Interface mutations in a minibinder against a putative ovule protein

The starting design is a 91-residue minibinder that rests its first and fourth helices against a putative ovule protein from asterids. All structures and binding effects described here are computed predictions, not experimental results.

Target sequence, which may be one domain of the protein: MDMHIHLSYCTPSGFRLLAANYLETREHKLFKQIEELIETAMVTPAEVAEQLLKEDEVDVSLNGLISFLHVKIKEKEEAKSKKVEATELETNQKKGSDEKGIEENLEEKKITK

Starting binder sequence: SKALELAFLLMKPVQFGSEEDFINLLNSFVKKEGGSYYPVKLNEKQVKKLVEAYKYYKRKMKEGNLSSKERKKIRKEMWEAFKKILESAQQ

On binder helix 1, Leu4 and Phe8 lie against the target helix running from Pro45 through Glu50, Glu5 hydrogen bonds to target Thr44, and Met11 meets target Tyr22. On helix 4, Trp79 covers target Ala46, Ala49, Glu50 and Leu53. The other contacting side chains of helix 4 are polar: Ser68, Arg71 and Arg75 converge on target Glu24, Lys72 and Lys76 reach the target loop around Asp56, and Lys83 pairs with target Glu50.

Each variant is made from and compared with the template, the best design so far. Residues belong to the binder unless identified as the target's.

With phenylalanine in place of Leu9 and arginine in place of Lys72, predicted binding is reduced. Position 9, on helix 1, has no stable target contact in either form. Lys72 lies against target Leu23 and Leu53 and hydrogen bonds to target Ser61 and the backbone of Glu55 and Asp56. Arginine lies against target Tyr22 and Leu23 and keeps only the Asp56 hydrogen bond. Its flat guanidinium group may fit this cluster of acceptors poorly, although the two mutations are not separated here.

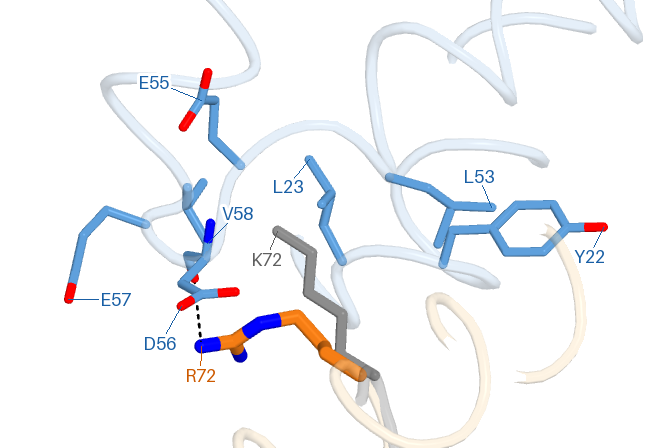
Arginine in place of Lys72 near target Tyr22, Leu23, Leu53 and Asp56, with the old side chain gray, the new one orange and target residues blue. Here and below, any dashes link polar atoms that lie close in one sampled model; the text counts only contacts that most of the models share.

Aspartate in place of Arg75 makes predicted affinity fall sharply. The arginine forms a salt bridge with target Glu24, hydrogen bonds to the backbone of target Asn21 and leans on target Tyr22. The variant cannot be placed reliably on the target, but a short acidic side chain would plausibly lose these interactions and repel the glutamate.

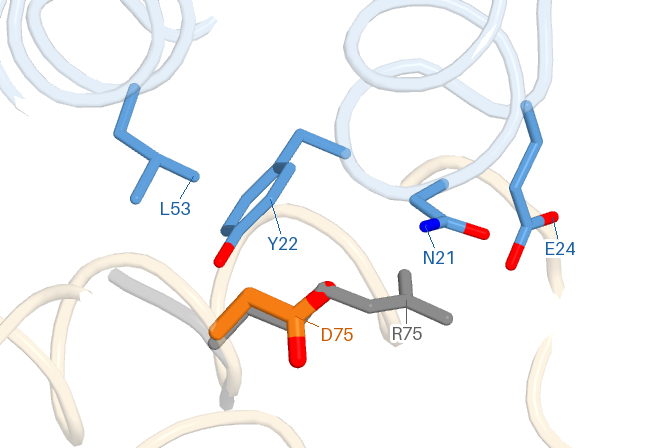
Aspartate in place of Arg75, overlaid on the template's pose, with target Asn21, Tyr22 and Glu24.

Phenylalanine in place of Leu9, together with alanine in place of Ser68, is predicted to be strongly deleterious. Position 9 still makes no lasting contact, and alanine lacks the hydroxyl that bonded to target Glu24. The binder shifts, and Leu4 loses contact with target Glu47. The loss cannot be assigned to either mutation alone.

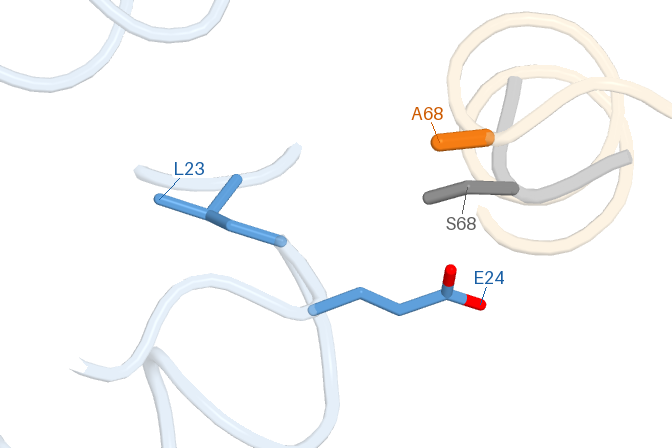
Alanine in place of Ser68, beside target Leu23 and Glu24.

Alanine in place of Lys2 reduces predicted binding. Neither side chain, at the start of helix 1, touches the target consistently, so the contacts do not explain the result.

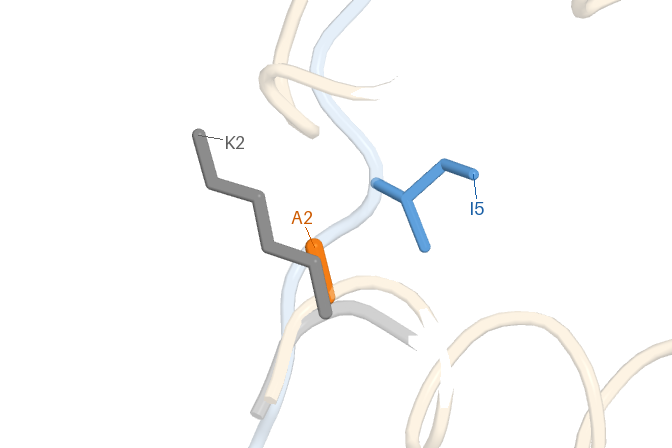
Alanine in place of Lys2, with target Ile5.

With methionine in place of Gln15 and alanine in place of Ser68, predicted affinity rises. Gln15, on helix 1, only grazes target Asn21, whereas methionine settles against target Tyr22, an aromatic partner suited to its flexible, nonpolar side chain. Arg75 adds a hydrogen bond to that tyrosine's backbone and closer contact with target Glu24. These gains may outweigh the loss of the Ser68 hydrogen bond and of Lys72's contact with target Leu53. Both mutations enter the template.

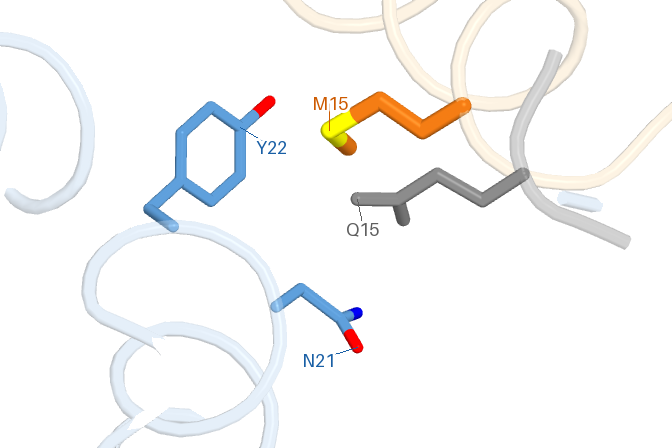
Methionine in place of Gln15, beside target Asn21 and Tyr22.

Lysine in place of Arg71 greatly reduces predicted binding. Both residues form a salt bridge with target Glu24, and Met15 even gains contact with target Asn21, so the contacts offer no clear cause. The geometry of arginine's broader charged group may matter here.

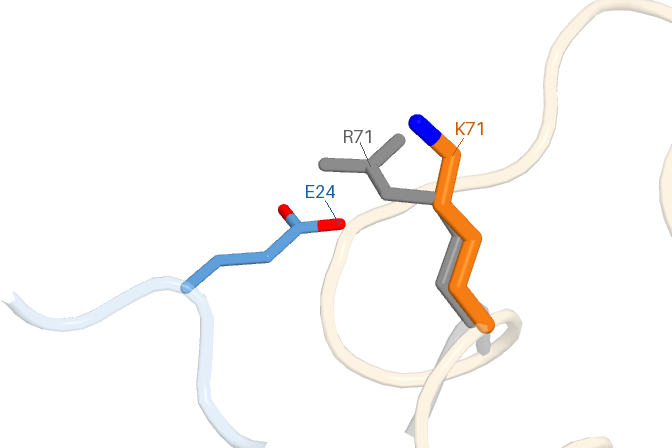
Lysine in place of Arg71, with target Glu24.

Glutamine in place of Glu5 is predicted to be neutral. The side chain gives up its contact and hydrogen bond with target Thr44 and rests on target Leu7. As the binder shifts, Lys76 gains a salt bridge with target Asp56 while Trp79 leaves target Ala46. The changes may offset one another, and the template keeps Glu5.

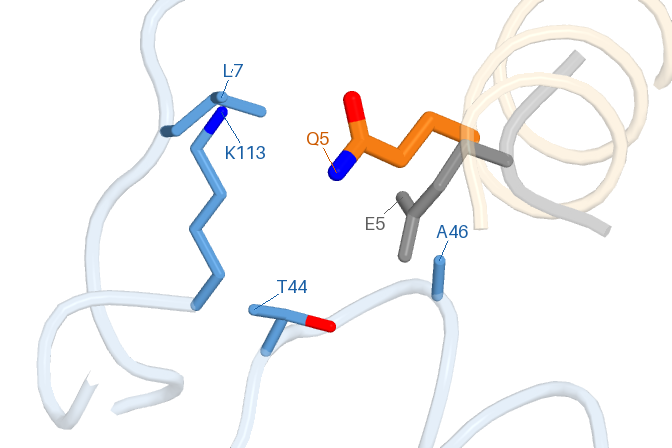
Glutamine in place of Glu5, near target Leu7, Thr44 and Ala46.

With lysine in place of Arg75, predicted binding is improved. Lysine drops the contacts with target Tyr22 but preserves the salt bridge to target Glu24 and the bond to the backbone of target Asn21. Nearby, Lys72 gains contact with target Leu53 and a backbone hydrogen bond to target Asp56, with which Lys76 now forms a salt bridge. The slimmer side chain may let helix 4 sit better against this loop. Lys75 is carried forward.

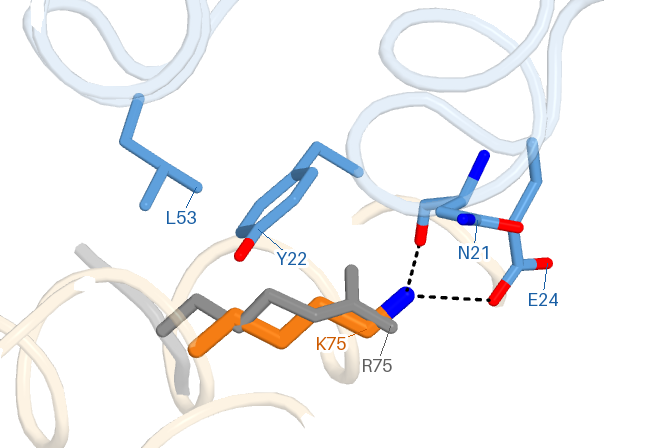
Lysine in place of Arg75, with target Asn21, Tyr22, Glu24 and Leu53.

On this template, phenylalanine in place of Leu9 with arginine in place of Lys72 causes a large fall in predicted affinity. The binder moves, bringing Phe9 onto target Ile5 and Met15 onto target Asn21. However, of lysine's hydrogen bonds to target Ser61 and the backbone of Leu52, Glu55 and Asp56, arginine retains only the one to Asp56. As before, disruption of this network is a plausible cause.

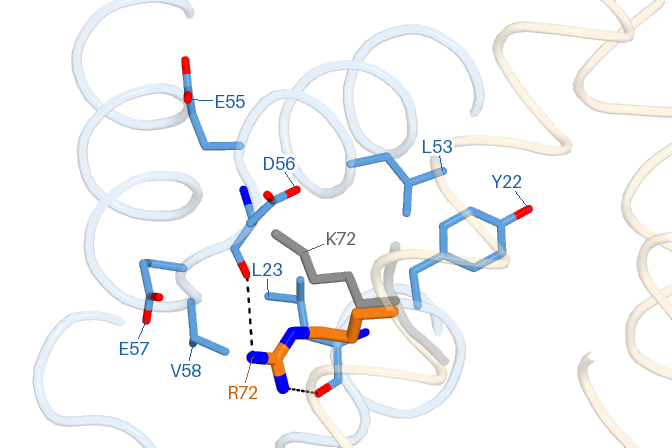
Arginine in place of Lys72, near target Tyr22, Leu23, Leu53, Glu55 and Asp56.

A variant with phenylalanine in place of Leu9 and glutamate in place of Tyr37 shows greatly reduced predicted binding. Tyr37, in a loop, brushes target Ile5, while neither new residue holds a target contact, and the pose changes. Replacing an aromatic ring with a charge could disturb the loop, but so slight a contact hardly explains the size of the effect.

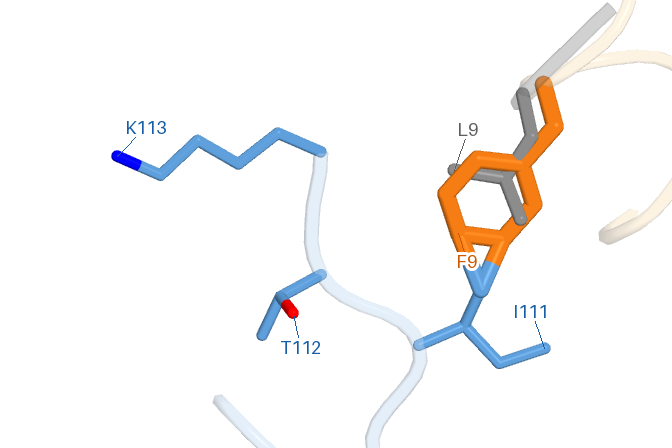
Phenylalanine in place of Leu9, with target Ile111, Thr112 and Lys113.

Asparagine in place of Glu5, combined with alanine in place of Met78, is predicted to be beneficial. The shorter, uncharged Asn5 stays against target Leu7 and releases target Thr44. Position 78, on helix 4, has no stable target contact before or after. The binder resettles, with Met15 reaching target Asn21 and Phe8 leaving target Tyr22. Either mutation could be responsible, and both join the template.

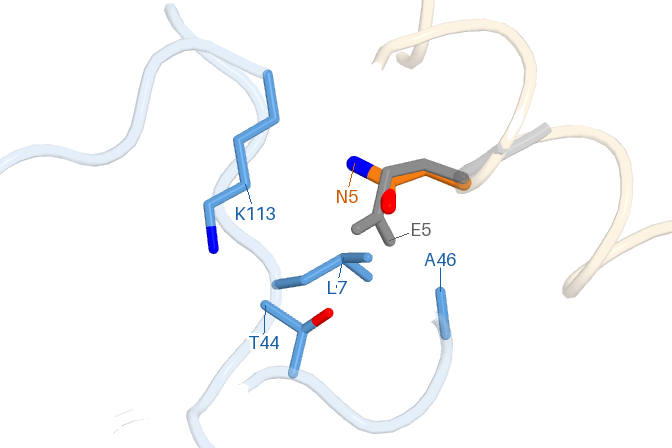
Asparagine in place of Glu5, near target Leu7, Thr44 and Ala46.

Tyrosine in place of Asn5 and leucine in place of Gly35 leave predicted binding essentially unchanged. Tyrosine loses the contact with target Leu7 and only skims target Ala46, which Trp79 leaves as the pose adjusts. Loop position 35 engages the target with neither residue. The added bulk appears to find no useful surface, and neither mutation is kept.

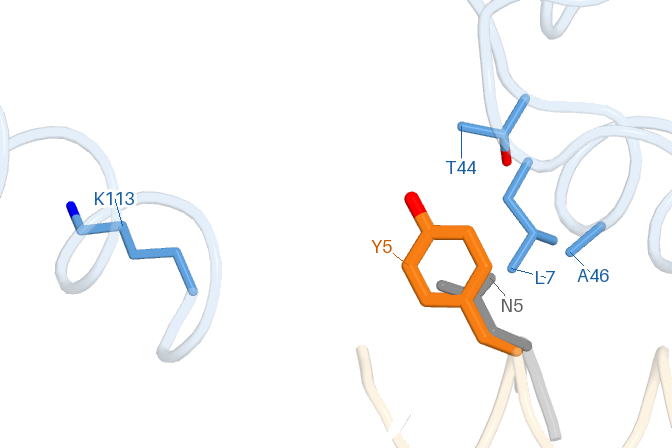
Tyrosine in place of Asn5, near target Leu7, Thr44 and Ala46.

With aspartate in place of Asn5 and glutamine in place of Ala68, predicted affinity stays about level. Aspartate makes only glancing contact with target Leu7, Thr44 and Ala46. Glutamine lies against target Glu24, as alanine did, and is long enough to hydrogen bond to the backbone of target Leu23. The binder shifts and Lys76 loses its salt bridge to target Asp56, perhaps cancelling that gain. The template is retained.

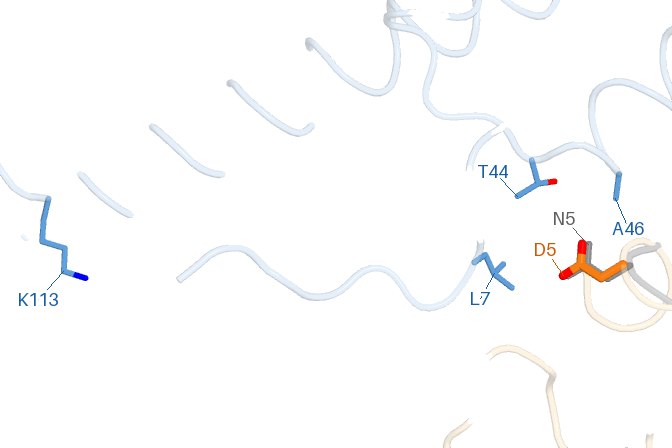
Aspartate in place of Asn5, near target Leu7, Thr44 and Ala46.

Phenylalanine in place of Leu9, on its own, is predicted to be neutral and is not adopted. Neither residue makes a persistent target contact. This suggests that the earlier losses involving Phe9 arose from its partner mutations or from the combinations, although those variants had different templates.

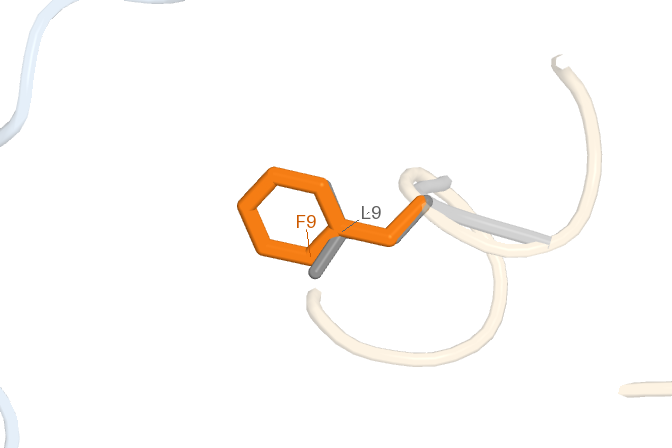
Phenylalanine in place of Leu9, with the template overlaid on the variant's pose and no target residue near enough to draw.

Aspartate in place of Lys76 is predicted to be highly deleterious. Lysine runs along target Leu53, hydrogen bonds to the backbone of target Lys54 and pairs with target Asp56. No dependable pose emerges for the variant. Aspartate cannot donate that hydrogen bond and would presumably be repelled by the acidic target loop.

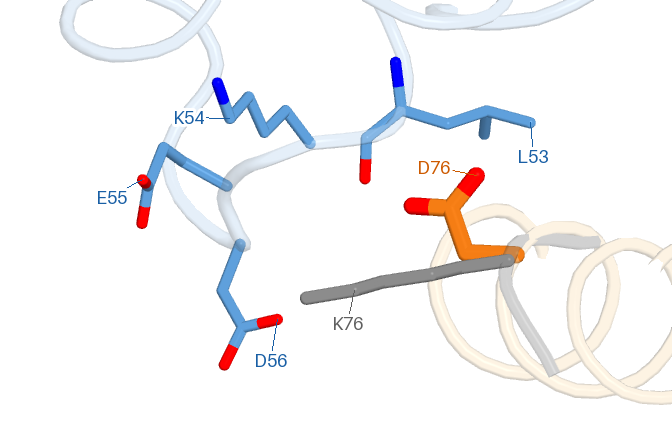
Aspartate in place of Lys76, overlaid on the template's pose, with target Leu53, Lys54, Glu55 and Asp56.

With tyrosine in place of Leu4, predicted affinity falls. Tyrosine keeps leucine's contacts with target Ala46, Glu47 and Glu50 and adds hydrogen bonds to each, while Lys69 comes against target Asp56. However, that aspartate loses its backbone hydrogen bond from Lys72 and its salt bridge with Lys76. Local gains on helix 1 seem to come at the expense of helix 4, and Leu4 stays.

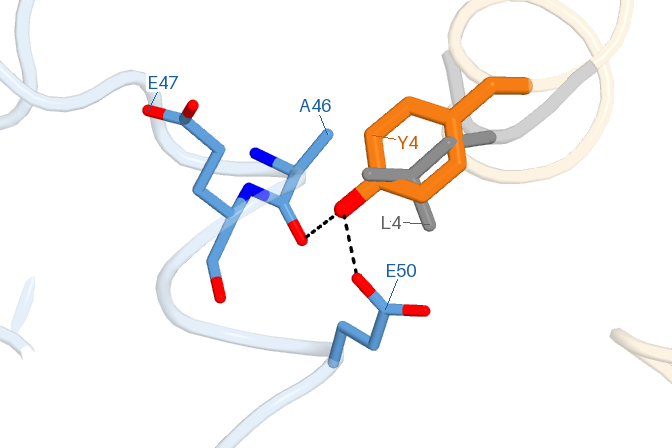
Tyrosine in place of Leu4, beside target Ala46, Glu47 and Glu50.

The best design overall carries Asn5, Met15, Ala68, Lys75 and Ala78. Its predicted binding is greatly improved over the start, and its interface is modelled with confidence.

Final binder sequence: SKALNLAFLLMKPVMFGSEEDFINLLNSFVKKEGGSYYPVKLNEKQVKKLVEAYKYYKRKMKEGNLSAKERKKIKKEAWEAFKKILESAQQ

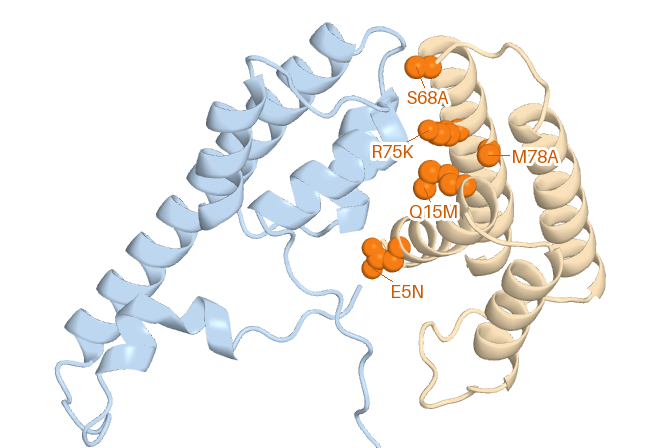
The final complex, with the target pale blue, the binder pale orange and side chains that differ from the start as orange spheres.

The predictions favor a binder that presents positive charge to the target's acidic loops, alongside a nonpolar patch for its helices. On helix 4, Arg71 and Lys75 pair with target Glu24, Lys72 and Lys76 bond to the segment around target Asp56, and Lys69 and Lys83 pair with target Glu57 and Glu50, respectively. The choice of basic residue matters: arginine is preferred at 71, lysine at 75, and probably lysine at 72. Leu4, Phe8 and Trp79 cover the target helix around Ala46, while Met11, Met15 and Phe16 cover target Asn21 and Tyr22, and Tyr37 and Tyr38 meet target Ile5. Position 5 tolerates varied side chains, and position 68 need not donate a hydrogen bond.

The predictions argue against acidic residues at 75 and 76, and possibly 37, as well as tyrosine at 4 and alanine at 2. More generally, they disfavor new contacts that come at the cost of the lysine network around target Asp56.